# Fitting a helical minibinder to a DUF111 family protein

The surface this binder covers is a stretch of beta strands, bordered by helices and short loops, with hydrophobic and charged side chains lying close together. It belongs to a DUF111 family protein from Actinomycetota, and the sequence here may be just one domain of that protein.

The target: MVVIDVAPYDEAPMSERTTRTQIEANVDDLDPRIWPRVIEQLLAVGADDAWITPIVMKKGRPAFTLGVLCGDGVIDDVRRVIFTETSSIGLRETIVTKHALPRSFTSVDVEGHPIAIKRANFDGTEVNRSVEWDDVVRVADALGMSANDVLVAALQAGREQQA

The starting minibinder, 79 residues long: SRERREEARRLIEELKEQARELKEAMRAAGDDDKARAEVKRQAREAIKAVLEAMDIAGKNPELRKELEQLYVELYNLHF

Backbone model:
Amino acid sequence: MVVIDVAPYDEAPMSERTTRTQIEANVDDLDPRIWPRVIEQLLAVGADDAWITPIVMKKGRPAFTLGVLCGDGVIDDVRRVIFTETSSIGLRETIVTKHALPRSFTSVDVEGHPIAIKRANFDGTEVNRSVEWDDVVRVADALGMSANDVLVAALQAGREQQA
Amino acid sequence: SRERREEARRLIEELKEQARELKEAMRAAGDDDKARAEVKRQAREAIKAVLEAMDIAGKNPELRKELEQLYVELYNLHF
């Protein structure tokens, strides 16, 4: 891995591969309206990510696989959320290596509202720019515009910054 | 207005101090997943406060530039 500053400040740490645990649980009997709260709670206890994947289980039962990515420092809290907030009585864990590109943020202005742009670098070269979606939604609501129109404006403003 | 400009400046100074404290807390957290998550949560709350201060600052270009710098700085802690 190329050693790159992941933050714009003087003390930016070196980029590293990190060891994480990926947790999975198949759940076929949870009210689907509960999943957003479960995901929120998993993120709140420090999981790196949480998601659900639609699946079909034995006998044709529609279900979801809950996925969680987390570090050792929070895994007990993550397991507690899964066992107390879902109907699962079991889970499986896999140790994974997480690779992440160094990232930094800049902002663009859309009609007086800031929108953050995430920039990812590989080997010193910017390889990705993405608009922070929560900012797009916030600005769309504030301006009474469609989210797509705000997104397009933000993308254009971001390209103009690159010139 | 003068009153809004002065209020925005007070908020900017408070947010600068908060950003400095959050940077120090992130550095002190090292690989501590719980500590890092708490700093990120506080950075997100500070971002909301920056947005409120931008509303108070209105179209004042000096104040908005300072707030945009804080916005970016806090986002760099948040991820």

At the outset, the binder's helix 3 lies across the target's strands around F105, P114 and A116, while helix 2 reaches over to the target's G71–V74 loop. Every structure and outcome here is a computer prediction, with nothing measured in the lab. Each variant makes its swaps in the baseline, the best binder so far, and is compared with it.

## Helix 3 and the binder's tail

Would E68M/F79M tighten or loosen the grip on the target? Loosen it, the prediction says, so the baseline stays. E68 sits near the target's like-charged D109, and methionine replaces that with contacts to I4, S107 and P114. M79 keeps phenylalanine's contact with the target's F105 and adds a backbone hydrogen bond to R103. Both changes look helpful, so the contacts don't explain the loss.

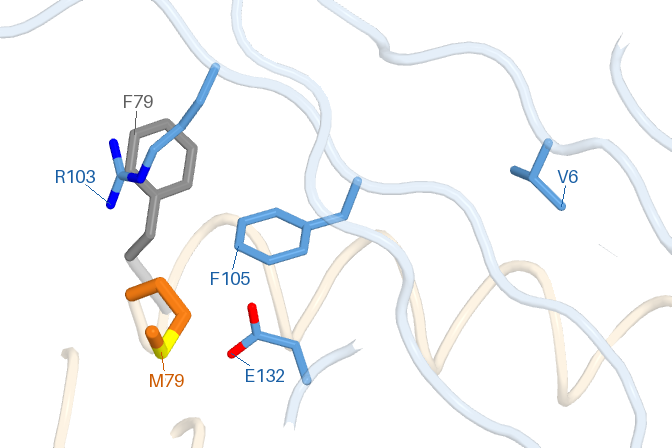
F79M near the target's R103 and F105, with the old side chain in gray, the new one in orange and target residues in blue. Here and below, any dashes link polar atoms that lie close in one sampled model; the text follows the consensus of the predictions, so the two can differ.

What does N76Q/F79S do to binding? It improves predicted binding and becomes the baseline. N76 touches the target's F105 and hydrogen-bonds to its backbone, whereas the longer glutamine bonds to the backbone of R103. The small S79 still touches F105. Polar side chains may suit this strand's available backbone groups, though either swap could account for the gain.

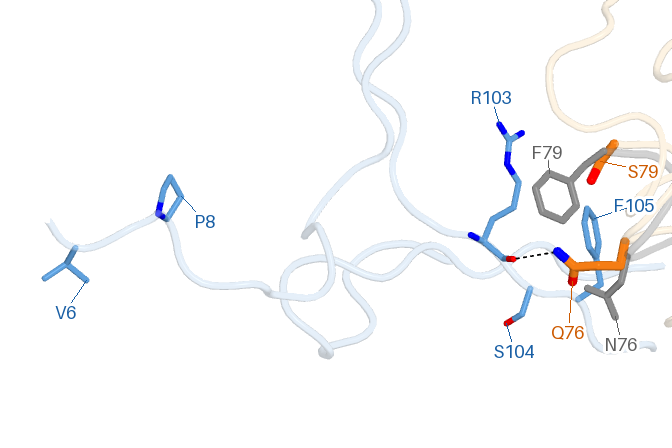
N76Q and F79S beside the target's R103, S104 and F105.

## Helix 2 and the middle of helix 3

Would A37H/Y71F be preferred over the baseline? Yes, it is predicted to bind better, and both swaps carry forward. On helix 2, A37 only grazes the target's V45 and G46, while histidine rests against G46 and hydrogen-bonds to the A44 backbone. On helix 3, removing tyrosine's hydroxyl gives up hydrogen bonds to the target's D135 and R138, but the ring adds S107 and I115 to its contacts with P114 and A116. Longer reach at 37, a snugger ring at 71, or both may be responsible.

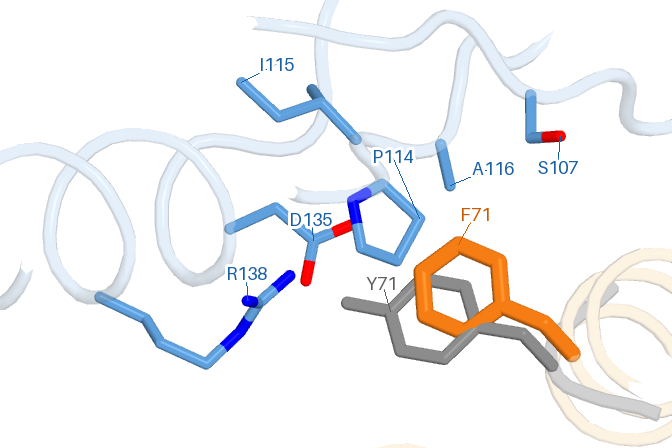
Y71F among the target's S107, P114, I115, A116, D135 and R138.

Is K34A/F71V enhancing, neutral or detrimental for affinity? Strongly detrimental in the model, and it is dropped. Alanine loses K34's salt bridge to the target's D77, and valine, probably too short to replace the ring, makes no lasting contact. The binder shifts: H37 settles against the target's A44, and S79 loses a backbone hydrogen bond to R103.

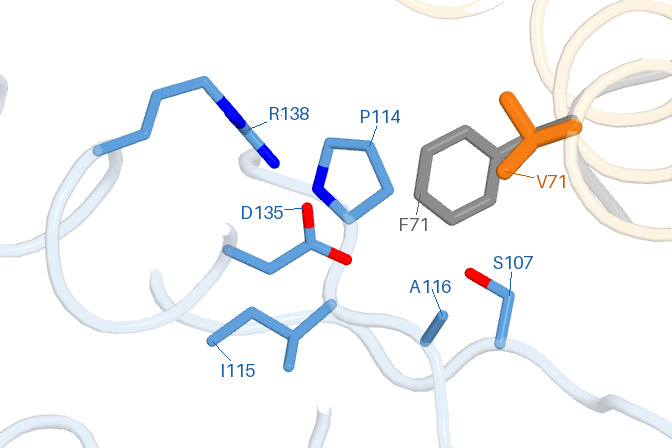
F71V facing the target's S107, P114, I115 and A116.

Does D33F/E73S firm up the grip or weaken it? The modelled grip weakens, so we keep the baseline. D33 forms a salt bridge with the target's R20 and hydrogen-bonds to the backbone of D72 and G73. Phenylalanine lies against R20, G71 and G73 but can make none of those polar bonds. That is the likelier cause, since S73 gives up only a faint contact with the target's V6.

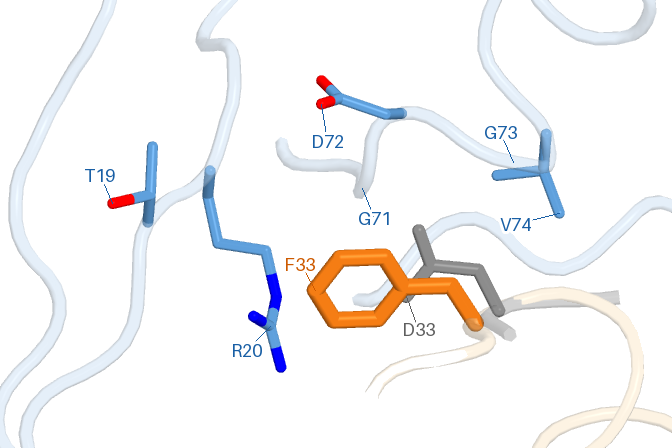
D33F between the target's R20 and its G71–V74 loop.

How does R64Y/Q69W affect binding? Predicted binding is about the same, and neither swap is kept. R64's salt bridge to the target's D109 becomes a tyrosine hydrogen bond, and its bond to the G112 backbone goes. W69 loses glutamine's contact with the target's I4. Gains elsewhere may compensate: E68 leaves D109 and hydrogen-bonds to S107, and H37 meets V45.

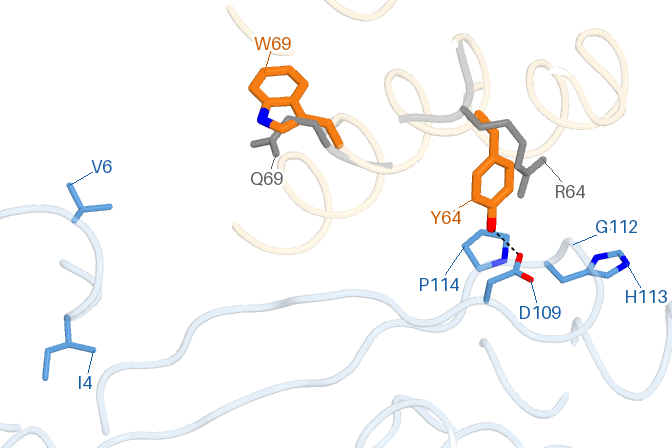
R64Y and Q69W with the target's I4, D109 and G112.

Does D33N/F71H engage the target better than the baseline? No, the baseline is predicted to bind far better and stays. Asparagine is close to aspartate in shape but uncharged, and it only brushes the target's R20 and the nearby loop. H71 keeps contact with P114, I115 and A116, loses S107 and hydrogen-bonds to D135. The missing charge at 33 and a more polar ring on a hydrophobic patch are both plausible causes.

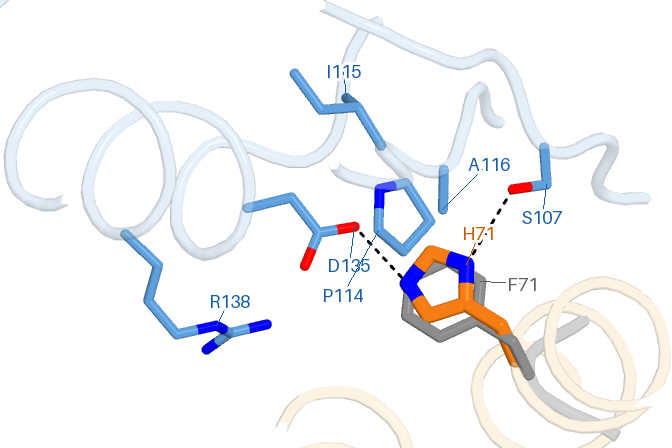
F71H near the target's P114, I115, A116 and D135.

Where does K48D/Y75K land: enhancing, neutral or detrimental? It enhances predicted affinity and becomes the baseline. Y75 touches the target's F105, A116 and E132 and hydrogen-bonds to D135. Lysine keeps the F105 and A116 contacts and forms a salt bridge with D135, which suggests that a greasy stem with a positive tip suits this spot. H37 also picks up the target's V45, and Q76 its F105. Position 48 has no consistent contact either way, though its charge reversal could still contribute.

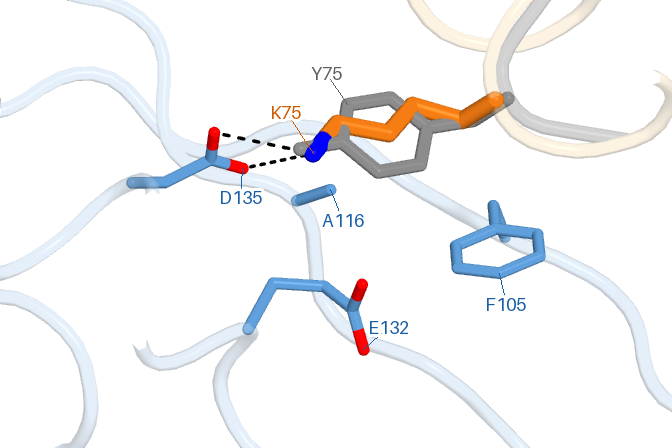
Y75K beside the target's F105, A116, E132 and D135.

## Helix 1 and position 66

Would K16R/K23E tighten the grip or loosen it? Neither, by the model's estimate, and the baseline is unchanged. Both positions are on helix 1, and neither stays in touch with the target before or after, so even the charge reversal at 23 has little to act on.

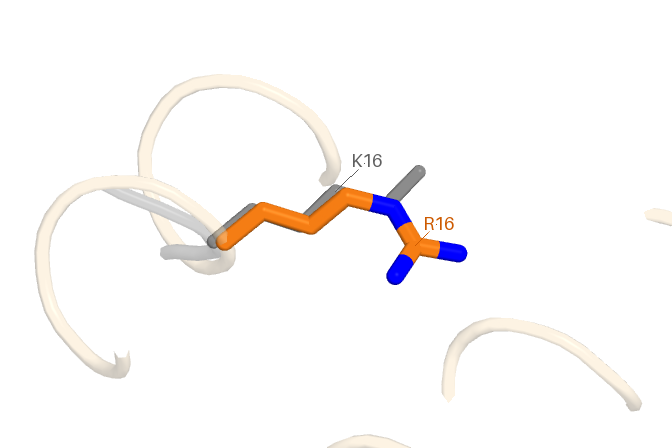
K16R, with no target residue close enough to draw.

What is the effect of K16R/E66Q? Computed binding is essentially unaltered, so the swaps are left behind. R16 keeps a positive charge, Q66 removes a negative one from helix 3, and neither position engages the target. The binder's R64 gains a contact with the target's G112, to no evident benefit.

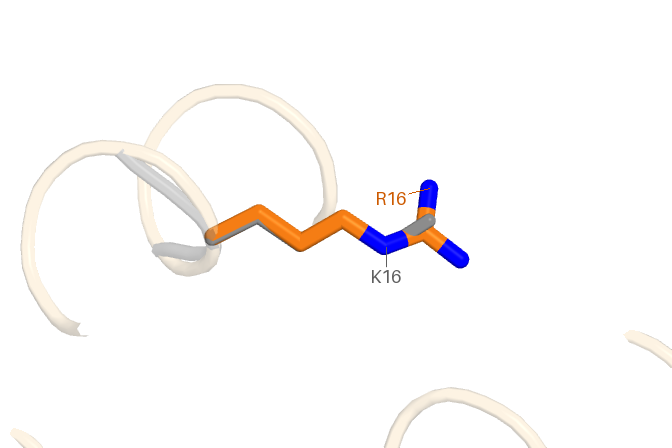
K16R, with no target residue in range.

Would we choose K23E/E66Q over the baseline? No, neither is predicted to bind better, and the baseline stays. These swaps also alter charges without making or breaking a persistent contact with the target.

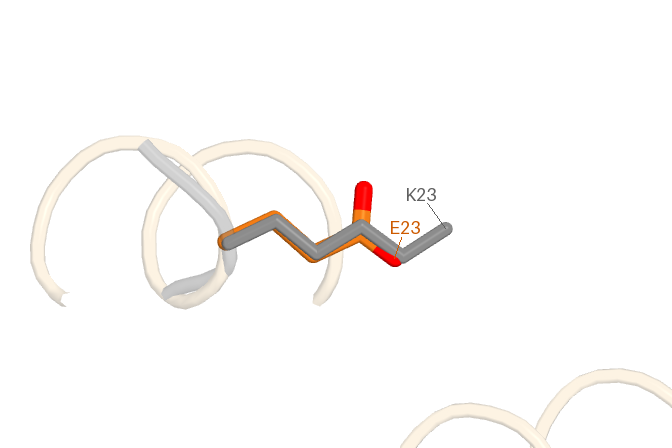
K23E, with no target residue near enough to show.

## Along helices 2 and 3

Does D33H/K75L enhance affinity, harm it or leave it alone? It sharply lowers predicted affinity and is set aside. H33 loses the salt bridge to the target's R20 and the bonds to the loop backbone, touching only G71. L75 holds on to F105 but loses A116 and the D135 salt bridge, and F71 slips off I115. Losing charge pairs on both helices probably explains the size of the drop.

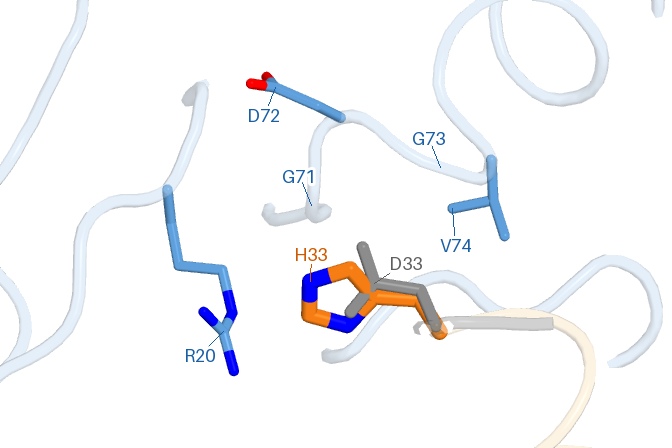
D33H next to the target's R20 and G71–V74 loop.

Is the grip tighter or looser with K34R/Q76L? Likely neither, as the predictions are about level, and the baseline stands. Arginine preserves the salt bridge to the target's D77 and adds a hydrogen bond to the G73 backbone. Leucine gives up Q76's bond to the R103 backbone but nestles against R103 and F105. Each swap may be harmless, or their effects may cancel.

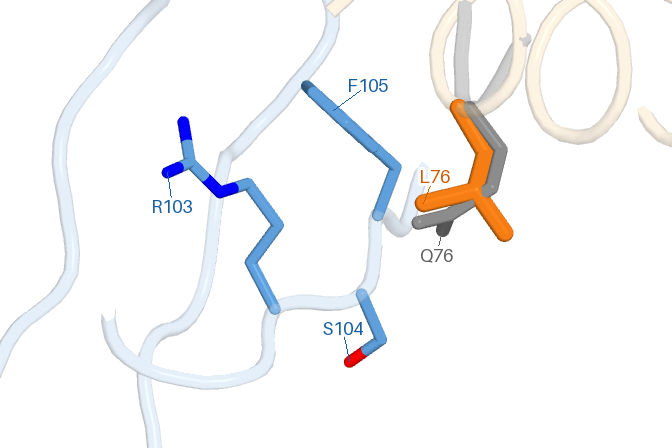
Q76L alongside the target's R103, S104 and F105.

What happens to binding with K16R/K65E? Very little, according to the model, and neither swap is adopted. K65 is on helix 3, but like K16 it has no regular partner on the target, and neither replacement finds one.

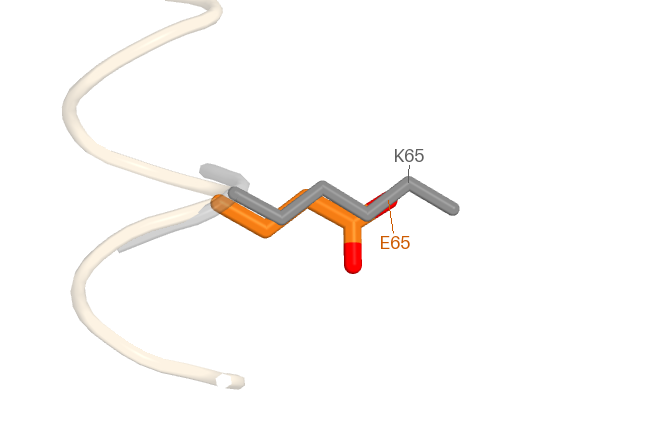
K65E, with no target residue within drawing distance.

Would F71I/K75Y be favored over the baseline? No, it is predicted to bind far worse and is not kept. Isoleucine, like valine, fails to stay in contact with the strands. Y75 regains the target's E132 but trades the D135 salt bridge for a hydrogen bond. The binder's H37, Q76 and S79 also lose their respective links to V45, F105 and R103. Since tyrosine served at 75 in earlier baselines, the missing ring at 71 probably does much of the damage.

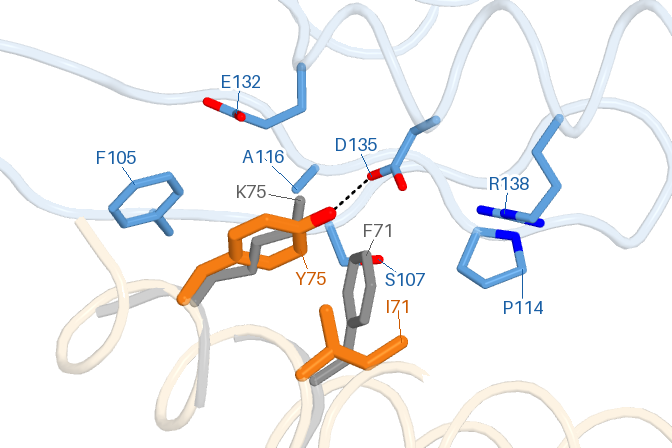
F71I and K75Y over the target's F105, P114, A116 and D135.

## What this target wants from a binder

The best design overall carries A37H/K48D/Y71F/Y75K/N76Q/F79S. It has a confidently modelled interface and is predicted to bind far better than the starting design.

Its sequence: SRERREEARRLIEELKEQARELKEAMRAAGDDDKARHEVKRQAREAIDAVLEAMDIAGKNPELRKELEQLFVELKQLHS

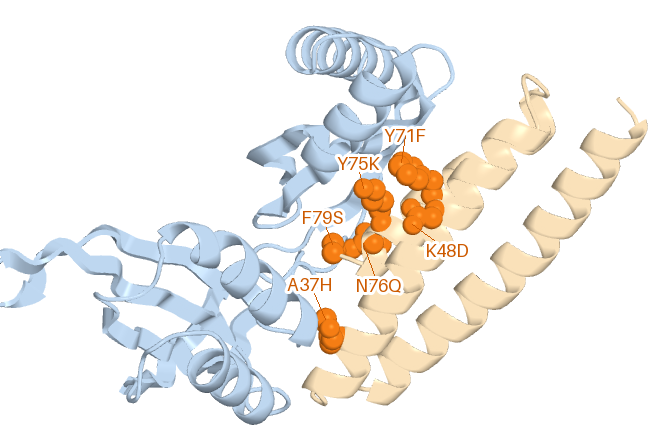
The final complex, with the target in pale blue, the binder in pale orange and side chains that differ from the start as orange spheres.

On helix 3, the predictions favor phenylalanine at 71, against the target's S107 and P114–A116, and lysine at 75, crossing F105 and A116 to reach D135. Q76 and a small, polar S79 sit well by the target's R103 and F105, though leucine at 76 appears tolerated. R64 pairs with the target's D109, but may be replaceable. The binder's L51, M54 and V72 supply hydrophobic contacts that no variant tests.

On helix 2, they favor aspartate at 33 for the target's R20 and loop backbone, lysine or arginine at 34 for D77, and histidine at 37 for the A44 backbone. Charge changes at 23, 65 and 66, which lack target contacts, seem to matter little.

Because swaps always come in pairs, the role of any single one is an inference. Still, the predictions argue against giving up D33, putting valine, isoleucine or histidine at 71, or using a nonpolar residue in place of the lysine at 34 or 75.